Q: How does a nanobody grip a site that mixes exposed strand backbone, nonpolar side chains and acidic residues? The target is a bacterial RES domain-containing protein.

Target: MGEVWSRVSGSFYRAVNPAHQDAALRGSRLAGRYSKPNQRTLYLSSSPEGVDAAMIAHAQGRVDELVLLKFHVEAHNIVDLRDPAVLLVAGVNLAEAVAPWQDIVKNGGEPASWKVRRLEGLGATGLIDPSRKRPGRWHLTLFRWNSADAPRVALD

Starting nanobody: EVQLLESGGGLVQPGGSLRLSCAASGRTDSIGSMGWFRQAPGKGREFVATINLLLGSTYYGDSVKGRFTISRDNSKNTAYLQMNSLRAEDTAVYYCAASEKWLIGSRRPEYYDYWGQGTQVTVSS

Modelled complex:
């Protein structure tokens, strides 16, 4: 079996609407790379530069009015899709995971990246994927948080 | 506590240039964004420009895009507003403002926690 799970500790970033800053820890119920509509998911960036503010504003129906927030995260059972050995064991095709997804969803389809969410059923609390826009950076996606035996996320 | 002190205001001819400075003091490590607003007599406060101090990204009001540039020094917690191609309608008191938040495009005064006393800019022939 080997260790497919990683632990993550550190600072992460997300842009949110300043009017709803108090709800920053609720995550998103909108369709995303690894989430169907109403599938609560917290999308975080490993760097402030990696936050795609235009993408977030578009997905939330808002334009040009966001605040960048910093979170401290302590997480376990994370699947690191940057590691080829992990990809093999987890059965994840990285090209499908990081492929463009938005037009497929807009046209009523299901992007291949949604299949990656099956890892939640196998015990994953989240995943790491590489940033295609920022080489050397990465994103942390949490499937659950701040509940019993889940990753802990606190606003800094 | 953060204190903001504007300087560089004055009288300038139409078409001229002026550079405003805003020096922050106090708990400056808590500042995430710095910006400028202006207020002409009898009018509301108008957003001019802001800079996100973490990302370095800048945002401008529609009336000043292409003419004004906001910037900062590396280490002195000073923001600058370079104002070029000045017009009579740019005449106002210019206020430096700062936010503890890393603002992305926010134009609303309520997102700014600290305000300077203002510096007068007058564009007159």
């Amino acid at each position: 079996m080997g260790e497919v799970w990683s632990r993550v500790s550190g600072s992460f970033y997300r842009a949110v609407n300043p009017a709803h800053q108090d709800a920053a820890l609720r995550g998103s119920r909108l369709a995303g790379r690894y989430s169907k509509p109403n599938q609560r998911t917290l999308y975080l960036s490993s760097s402030p530069e990696g936050v795609d503010a235009a993408m977030i504003a578009h997905a939330q129906g808002r334009v040009d009015e966001l605040v960048l927030l910093k979170f401290h995260v302590e997480a376990h059972n994370i699947v690191d899709l940057r590691d080829p050995a992990v990809l093999l064991v987890a059965g994840v095709n990285l090209a499908e995971a990081v492929a463009p997804w938005q037009d497929i969803v807009k046209n009523g389809g299901e992007p291949a990246s949604w299949k990656v969410r099956r890892l939640e059923g196998l015990g994953a609390t989240g995943l790491i994927d590489p940033s295609r826009k920022r080489p050397g950076r990465w994103h942390l996606t949490l499937f659950r948080w701040n509940s019993a035996d889940a990753p802990r996320v606190a606003l800094d | 506590e953060v204190q903001l002190l504007e300087s560089g205001g004055g009288l300038v001819q139409p078409g001229g240039s002026l550079r405003l400075s805003c020096a922050a003091s106090g708990r400056t490590d808590s500042i995430g964004s710095m910006g400028w607003f202006r207020q002409a007599p009898g009018k509301g406060r108008e957003f001019v420009a802001t800079i996100n101090l973490l990302l370095g990204s800048t945002y401008y009001g529609d009336s000043v895009k292409g003419r004004f540039t906001i910037s900062r020094d590396n280490s002195k917690n000073t923001a600058y507003l370079q104002m070029n191609s000045l017009r009579a309608e740019d005449t106002a008191v210019y206020y430096c403002a700062a936010s503890e938040k890393w603002l992305i495009g926010s134009r609303r005064p309520e997102y700014y926690d600290y305000w300077g006393q203002g510096t007068q800019v007058t564009v007159s022939s």

A: Initially, binder Trp102 and Ile104 in CDR3 form backbone hydrogen bonds with target Leu68 and Leu66, and binder Arg108 makes a salt bridge with target Glu65. In CDR2, Leu54 and Leu55 rest against target Pro48. Numbering is sequential, not an antibody scheme. However plausible, all structures and binding effects here are computed, not measured.

Q: Does the binder mutant L55I with W102N improve on the start?

A: No, predicted binding declines sharply. Leu55 touched target Pro48 and Glu49, and Trp102 lay against target Tyr13, Leu68 and Lys70. No reliable pose remains, perhaps because asparagine cannot replace that broad ring.

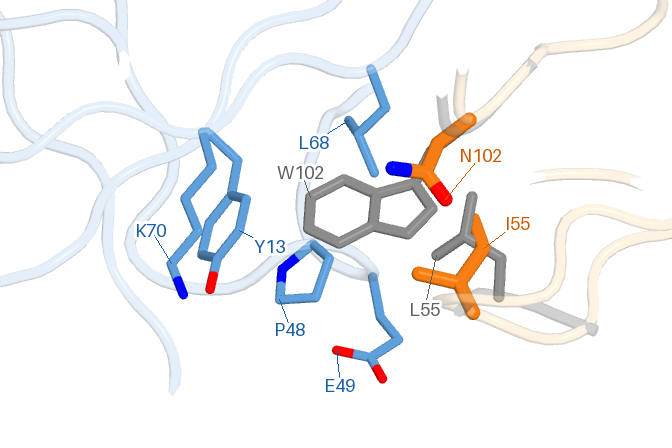
W102N and L55I, old side chains gray and new orange, with target Tyr13, Pro48, Glu49, Leu68 and Lys70 in blue. The close-ups each come from a single predicted structure, whose polar contacts are dashed; a bond that most other predictions lack is treated as absent in the text.

Q: How do L54S and Y111H affect affinity?

A: Predicted affinity drops steeply, leaving no clear pose. Leu54 met target Pro48, and CDR3's Tyr111 met target Pro18. Smaller polar replacements may cover these prolines poorly.

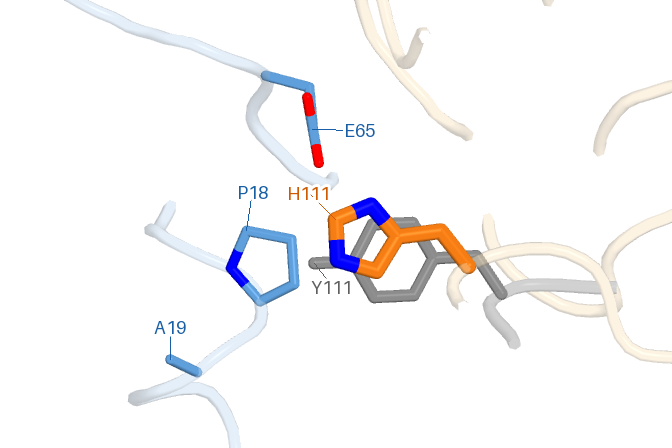
Y111H with target Pro18, Ala19 and Glu65.

Q: With W102V and S106H, is the binder less sticky?

A: Yes, far less in the prediction, with its placement uncertain. Valine lacks the ring that reached target Lys70, while histidine adds bulk where CDR3's Ser106 only grazed the target around Glu65. Either could be responsible.

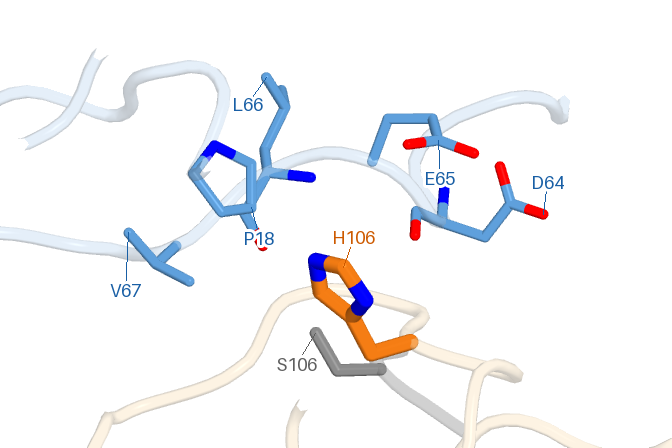
S106H with target Pro18 and Asp64 through Val67.

Q: Do L54I and I104W improve binding?

A: No, modelled binding declines greatly, and no pose is convincing. Ile104 sat against target Leu66, where tryptophan may crowd the backbone pairing, though the altered branching beside target Pro48 could also matter.

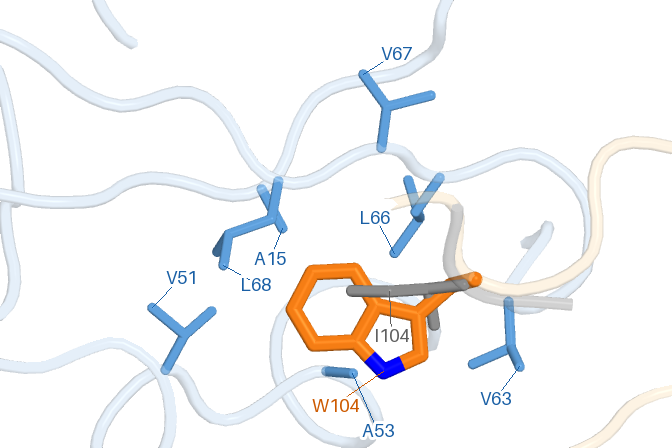
I104W with target Ala15, Val63, Leu66 and Leu68.

Q: What do L55I and Y111R do to affinity?

A: Predicted affinity increases, making this the running best. Arg111 keeps tyrosine's contact with target Pro18 and adds a salt bridge to target Glu65, which also gains a hydrogen bond from binder Ser106. Ile55 touches target Pro48 but loses Glu49. Charge pairing is the likelier benefit, although neither mutation is isolated.

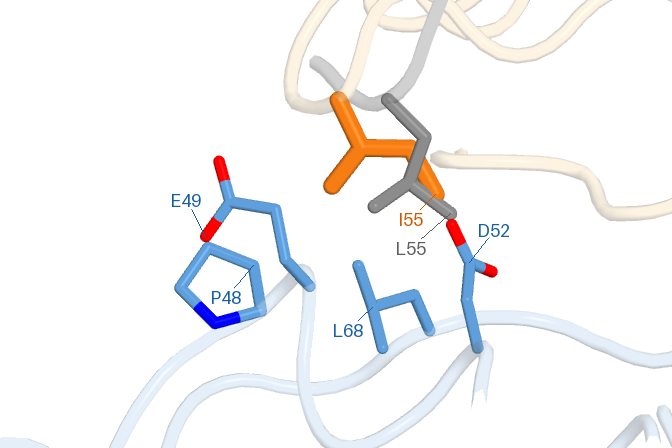
L55I with target Pro48, Glu49, Asp52 and Leu68.

Q: Is the mutant with I104V and S106Y less sticky?

A: Yes, it is predicted to be much less sticky, without a dependable pose. Valine shortens a side chain that touched target Leu66 and Leu68, and tyrosine may not fit where serine bonded to target Glu65.

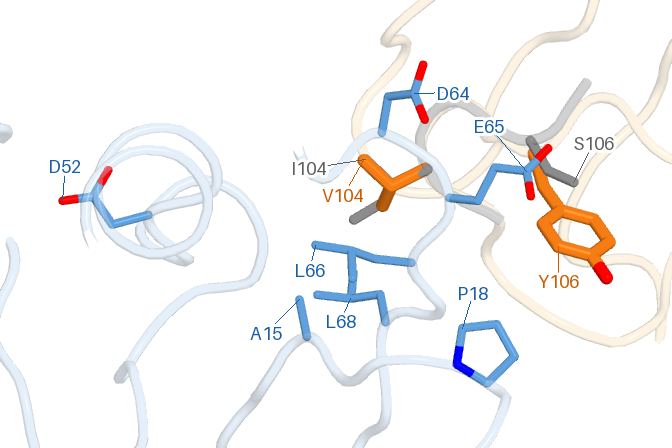
I104V and S106Y with target Pro18, Glu65, Leu66 and Leu68.

Q: Against the running best, do I55N and S106D improve binding?

A: No, computed binding falls heavily and the pose is unresolved. Asparagine makes the contact with target Pro48 polar, and aspartate may repel target Glu65, serine's former partner.

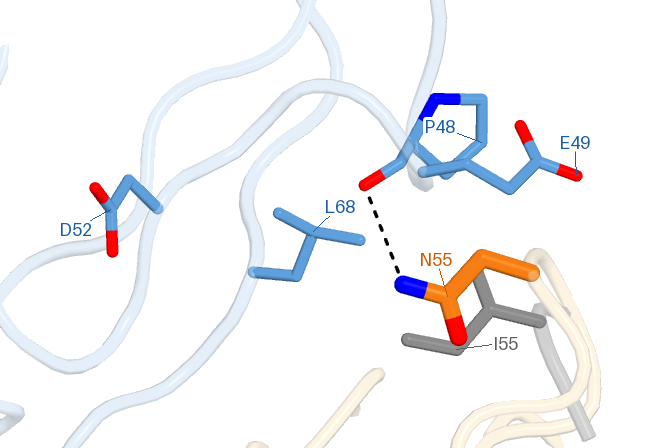
I55N with target Pro48, Glu49, Asp52 and Leu68.

Q: How does affinity respond to W102L with R111Y?

A: Expected affinity decreases sharply, with no trustworthy pose. Restoring tyrosine removes a charge that paired with target Glu65, and leucine probably covers target Leu68 and Lys70 less fully than tryptophan.

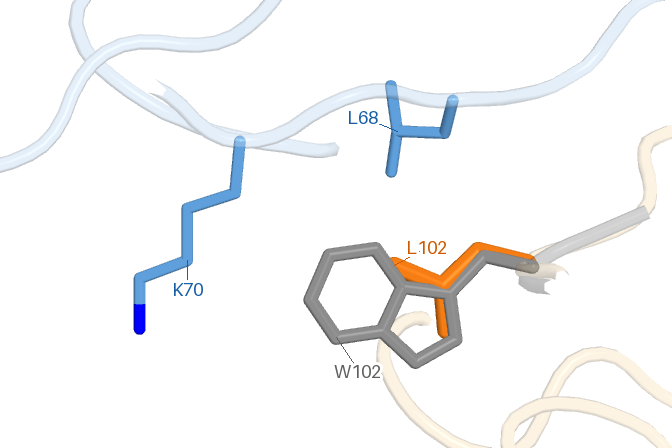
W102L with target Leu68 and Lys70.

Q: Do W102N and S106A make the binder less sticky?

A: Yes, far less, as modelled, and it cannot be placed reliably. It gives up both the ring against target Leu68 and Lys70 and the hydroxyl bonded to target Glu65. The recurring losses with Trp102 replacements point toward the ring.

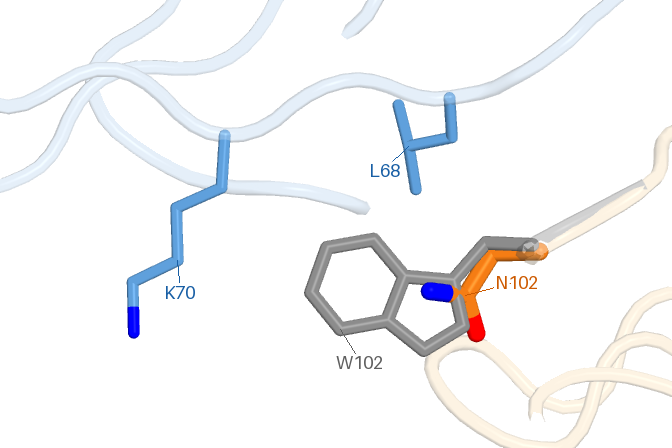
W102N with target Leu68 and Lys70.

Q: Does Y59S with L103E bind better?

A: No, predicted binding is far weaker, with no settled pose. CDR2's Tyr59 had no steady target contact, and CDR3's Leu103 only brushed target Leu66, so lost contacts explain little. Negative charge near an acidic site may contribute.

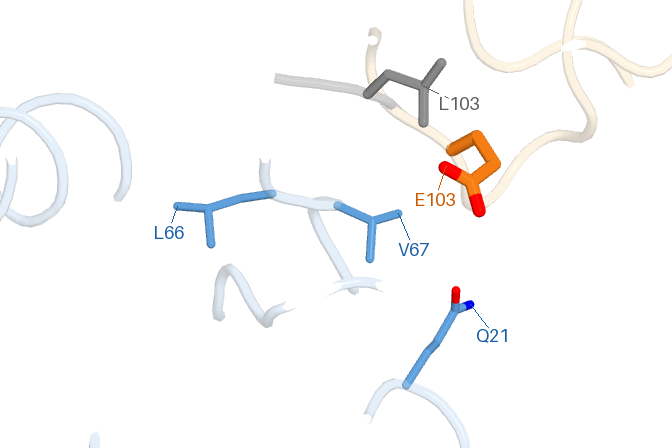
L103E, laid onto the earlier design's pose, with target Gln21, Leu66 and Val67.

Q: What is the effect of G105N on affinity?

A: Computed affinity increases, and the mutation is carried forward. This CDR3 glycine scarcely met target Asp64 and Glu65. Asparagine hydrogen-bonds to the backbone of target Asp64 and Leu66 and rests against Glu65, so its neutral amide appears to suit the exposed backbone.

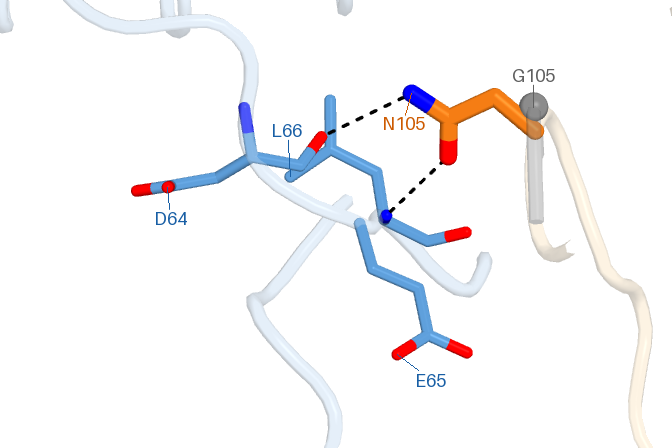
G105N with target Asp64, Glu65 and Leu66.

Q: With S106G, does the binder become less sticky?

A: Yes, predicted stickiness falls greatly, leaving the pose uncertain. Serine touched and hydrogen-bonded to target Glu65. Glycine also makes the backbone more flexible, so the cause may be a looser loop rather than the missing bond.

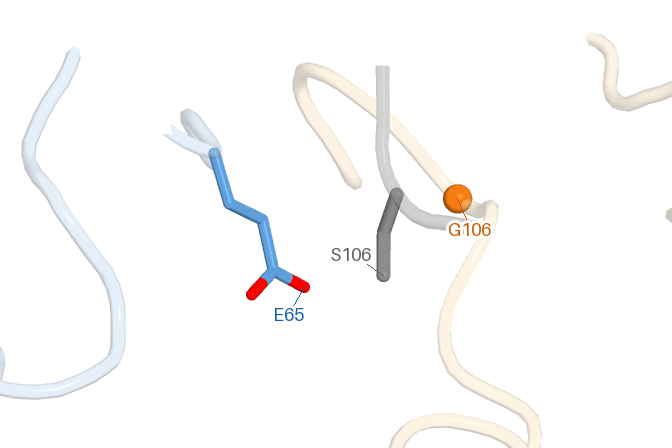
S106G, laid onto the earlier design's pose, with target Glu65.

Q: Does N105P improve on the running best?

A: No, modelled binding declines steeply, with no credible pose. Proline cannot reproduce asparagine's hydrogen bonds to target Asp64 and Leu66, and its ring may distort the loop.

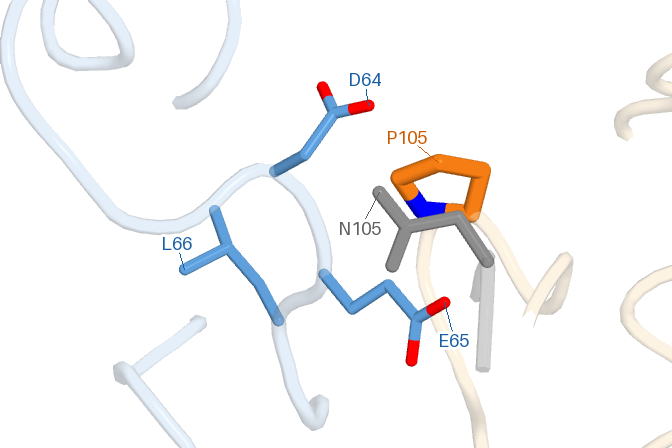
N105P with target Asp64, Glu65 and Leu66.

Q: How do L103Y and S106A change affinity?

A: Predicted affinity increases, and both join the running best. Where leucine only skimmed the target, Tyr103 lies against target Pro18 and Val67. Ala106 loses the hydrogen bond to target Glu65, but the backbones of binder Arg107 and Arg108 now bond to that glutamate. The serine hydroxyl is therefore dispensable here, though the credit cannot be divided between the mutations.

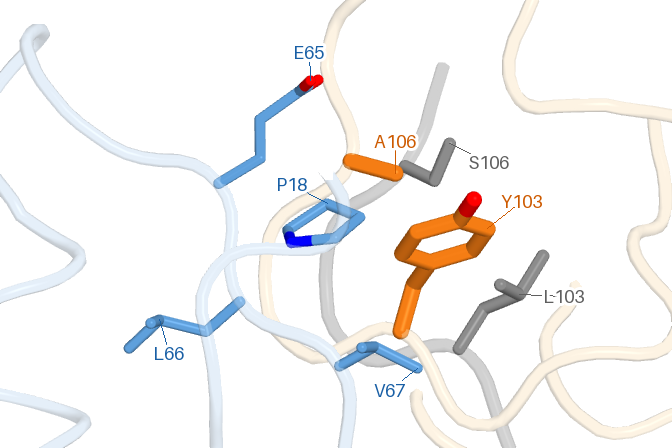
L103Y and S106A with target Pro18, Glu65, Leu66 and Val67.

Q: Is the binder less sticky with Y59F and N105D?

A: Yes, much less by prediction, and no firm pose emerges. Tyr59 had no lasting contact, so suspicion falls on aspartate. It lacks the amide that bonded to the target backbone and brings negative charge beside target Asp64 and Glu65.

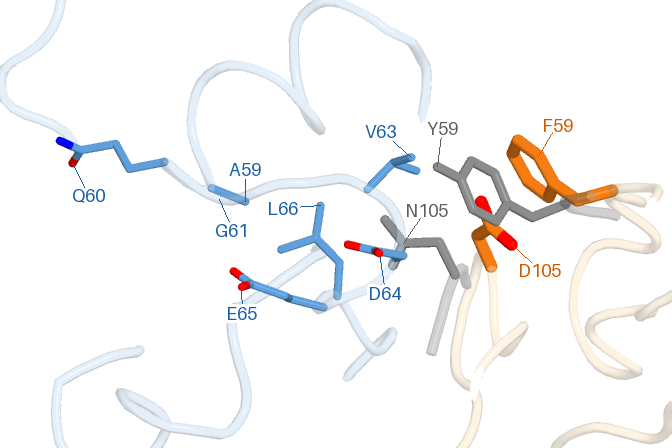
N105D and Y59F with target Val63, Asp64, Glu65 and Leu66.

Q: Do L54Y and R108Q improve binding?

A: No, predicted binding declines. Tyr54 keeps leucine's contact with target Pro48 and adds packing and a hydrogen bond with target Tyr13. Gln108 hydrogen-bonds to target Glu65 but loses arginine's salt bridge, which may outweigh those gains.

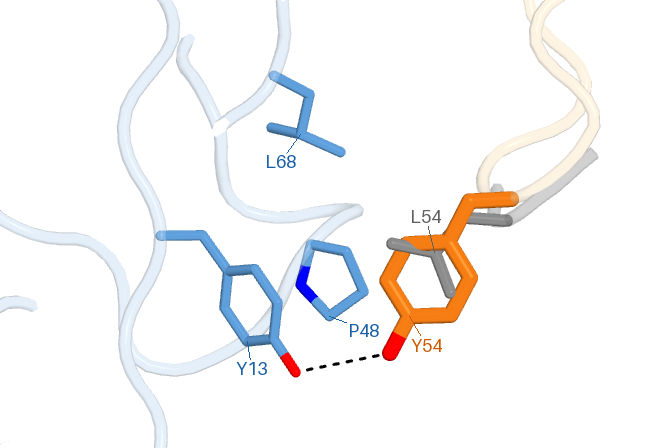
L54Y with target Tyr13, Pro48 and Leu68.

Q: Which design is best overall?

A: The mutant carrying L55I, L103Y, G105N, S106A and Y111R, predicted to bind far better than the start and with a confidently modelled interface.

Its sequence: EVQLLESGGGLVQPGGSLRLSCAASGRTDSIGSMGWFRQAPGKGREFVATINLLIGSTYYGDSVKGRFTISRDNSKNTAYLQMNSLRAEDTAVYYCAASEKWYINARRPERYDYWGQGTQVTVSS

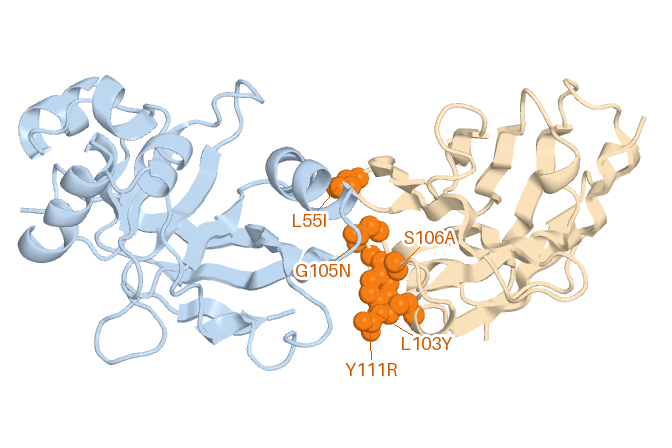
The final complex, target pale blue and binder pale orange, with side chains that differ from the start as orange spheres.

Q: What does this target want from a binder?

A: The predictions favor a CDR3 that pairs its backbone with target Leu68 and Leu66, using a broad ring at binder Trp102 and a medium-sized nonpolar side chain at Ile104. Binder Tyr103 covers target Pro18 and Val67, binder Lys101 hydrogen-bonds to target Gln21, and CDR2's nonpolar Leu54 and Ile55 cover target Pro48.

Around target Glu65, they favor positive charge from binder Arg108 and Arg111, a neutral amide at Asn105 to bond with the target backbone, and a small alanine or serine at 106.

They disfavor proline at binder position 105 and glycine at 106. Less certainly, since these mutations come in pairs, they also disfavor shrinking Trp102, resizing Ile104, adding bulk at 106, removing the salt-bridging arginines, placing small polar residues at 54 or 55, and bringing acidic side chains near the target's acidic loop.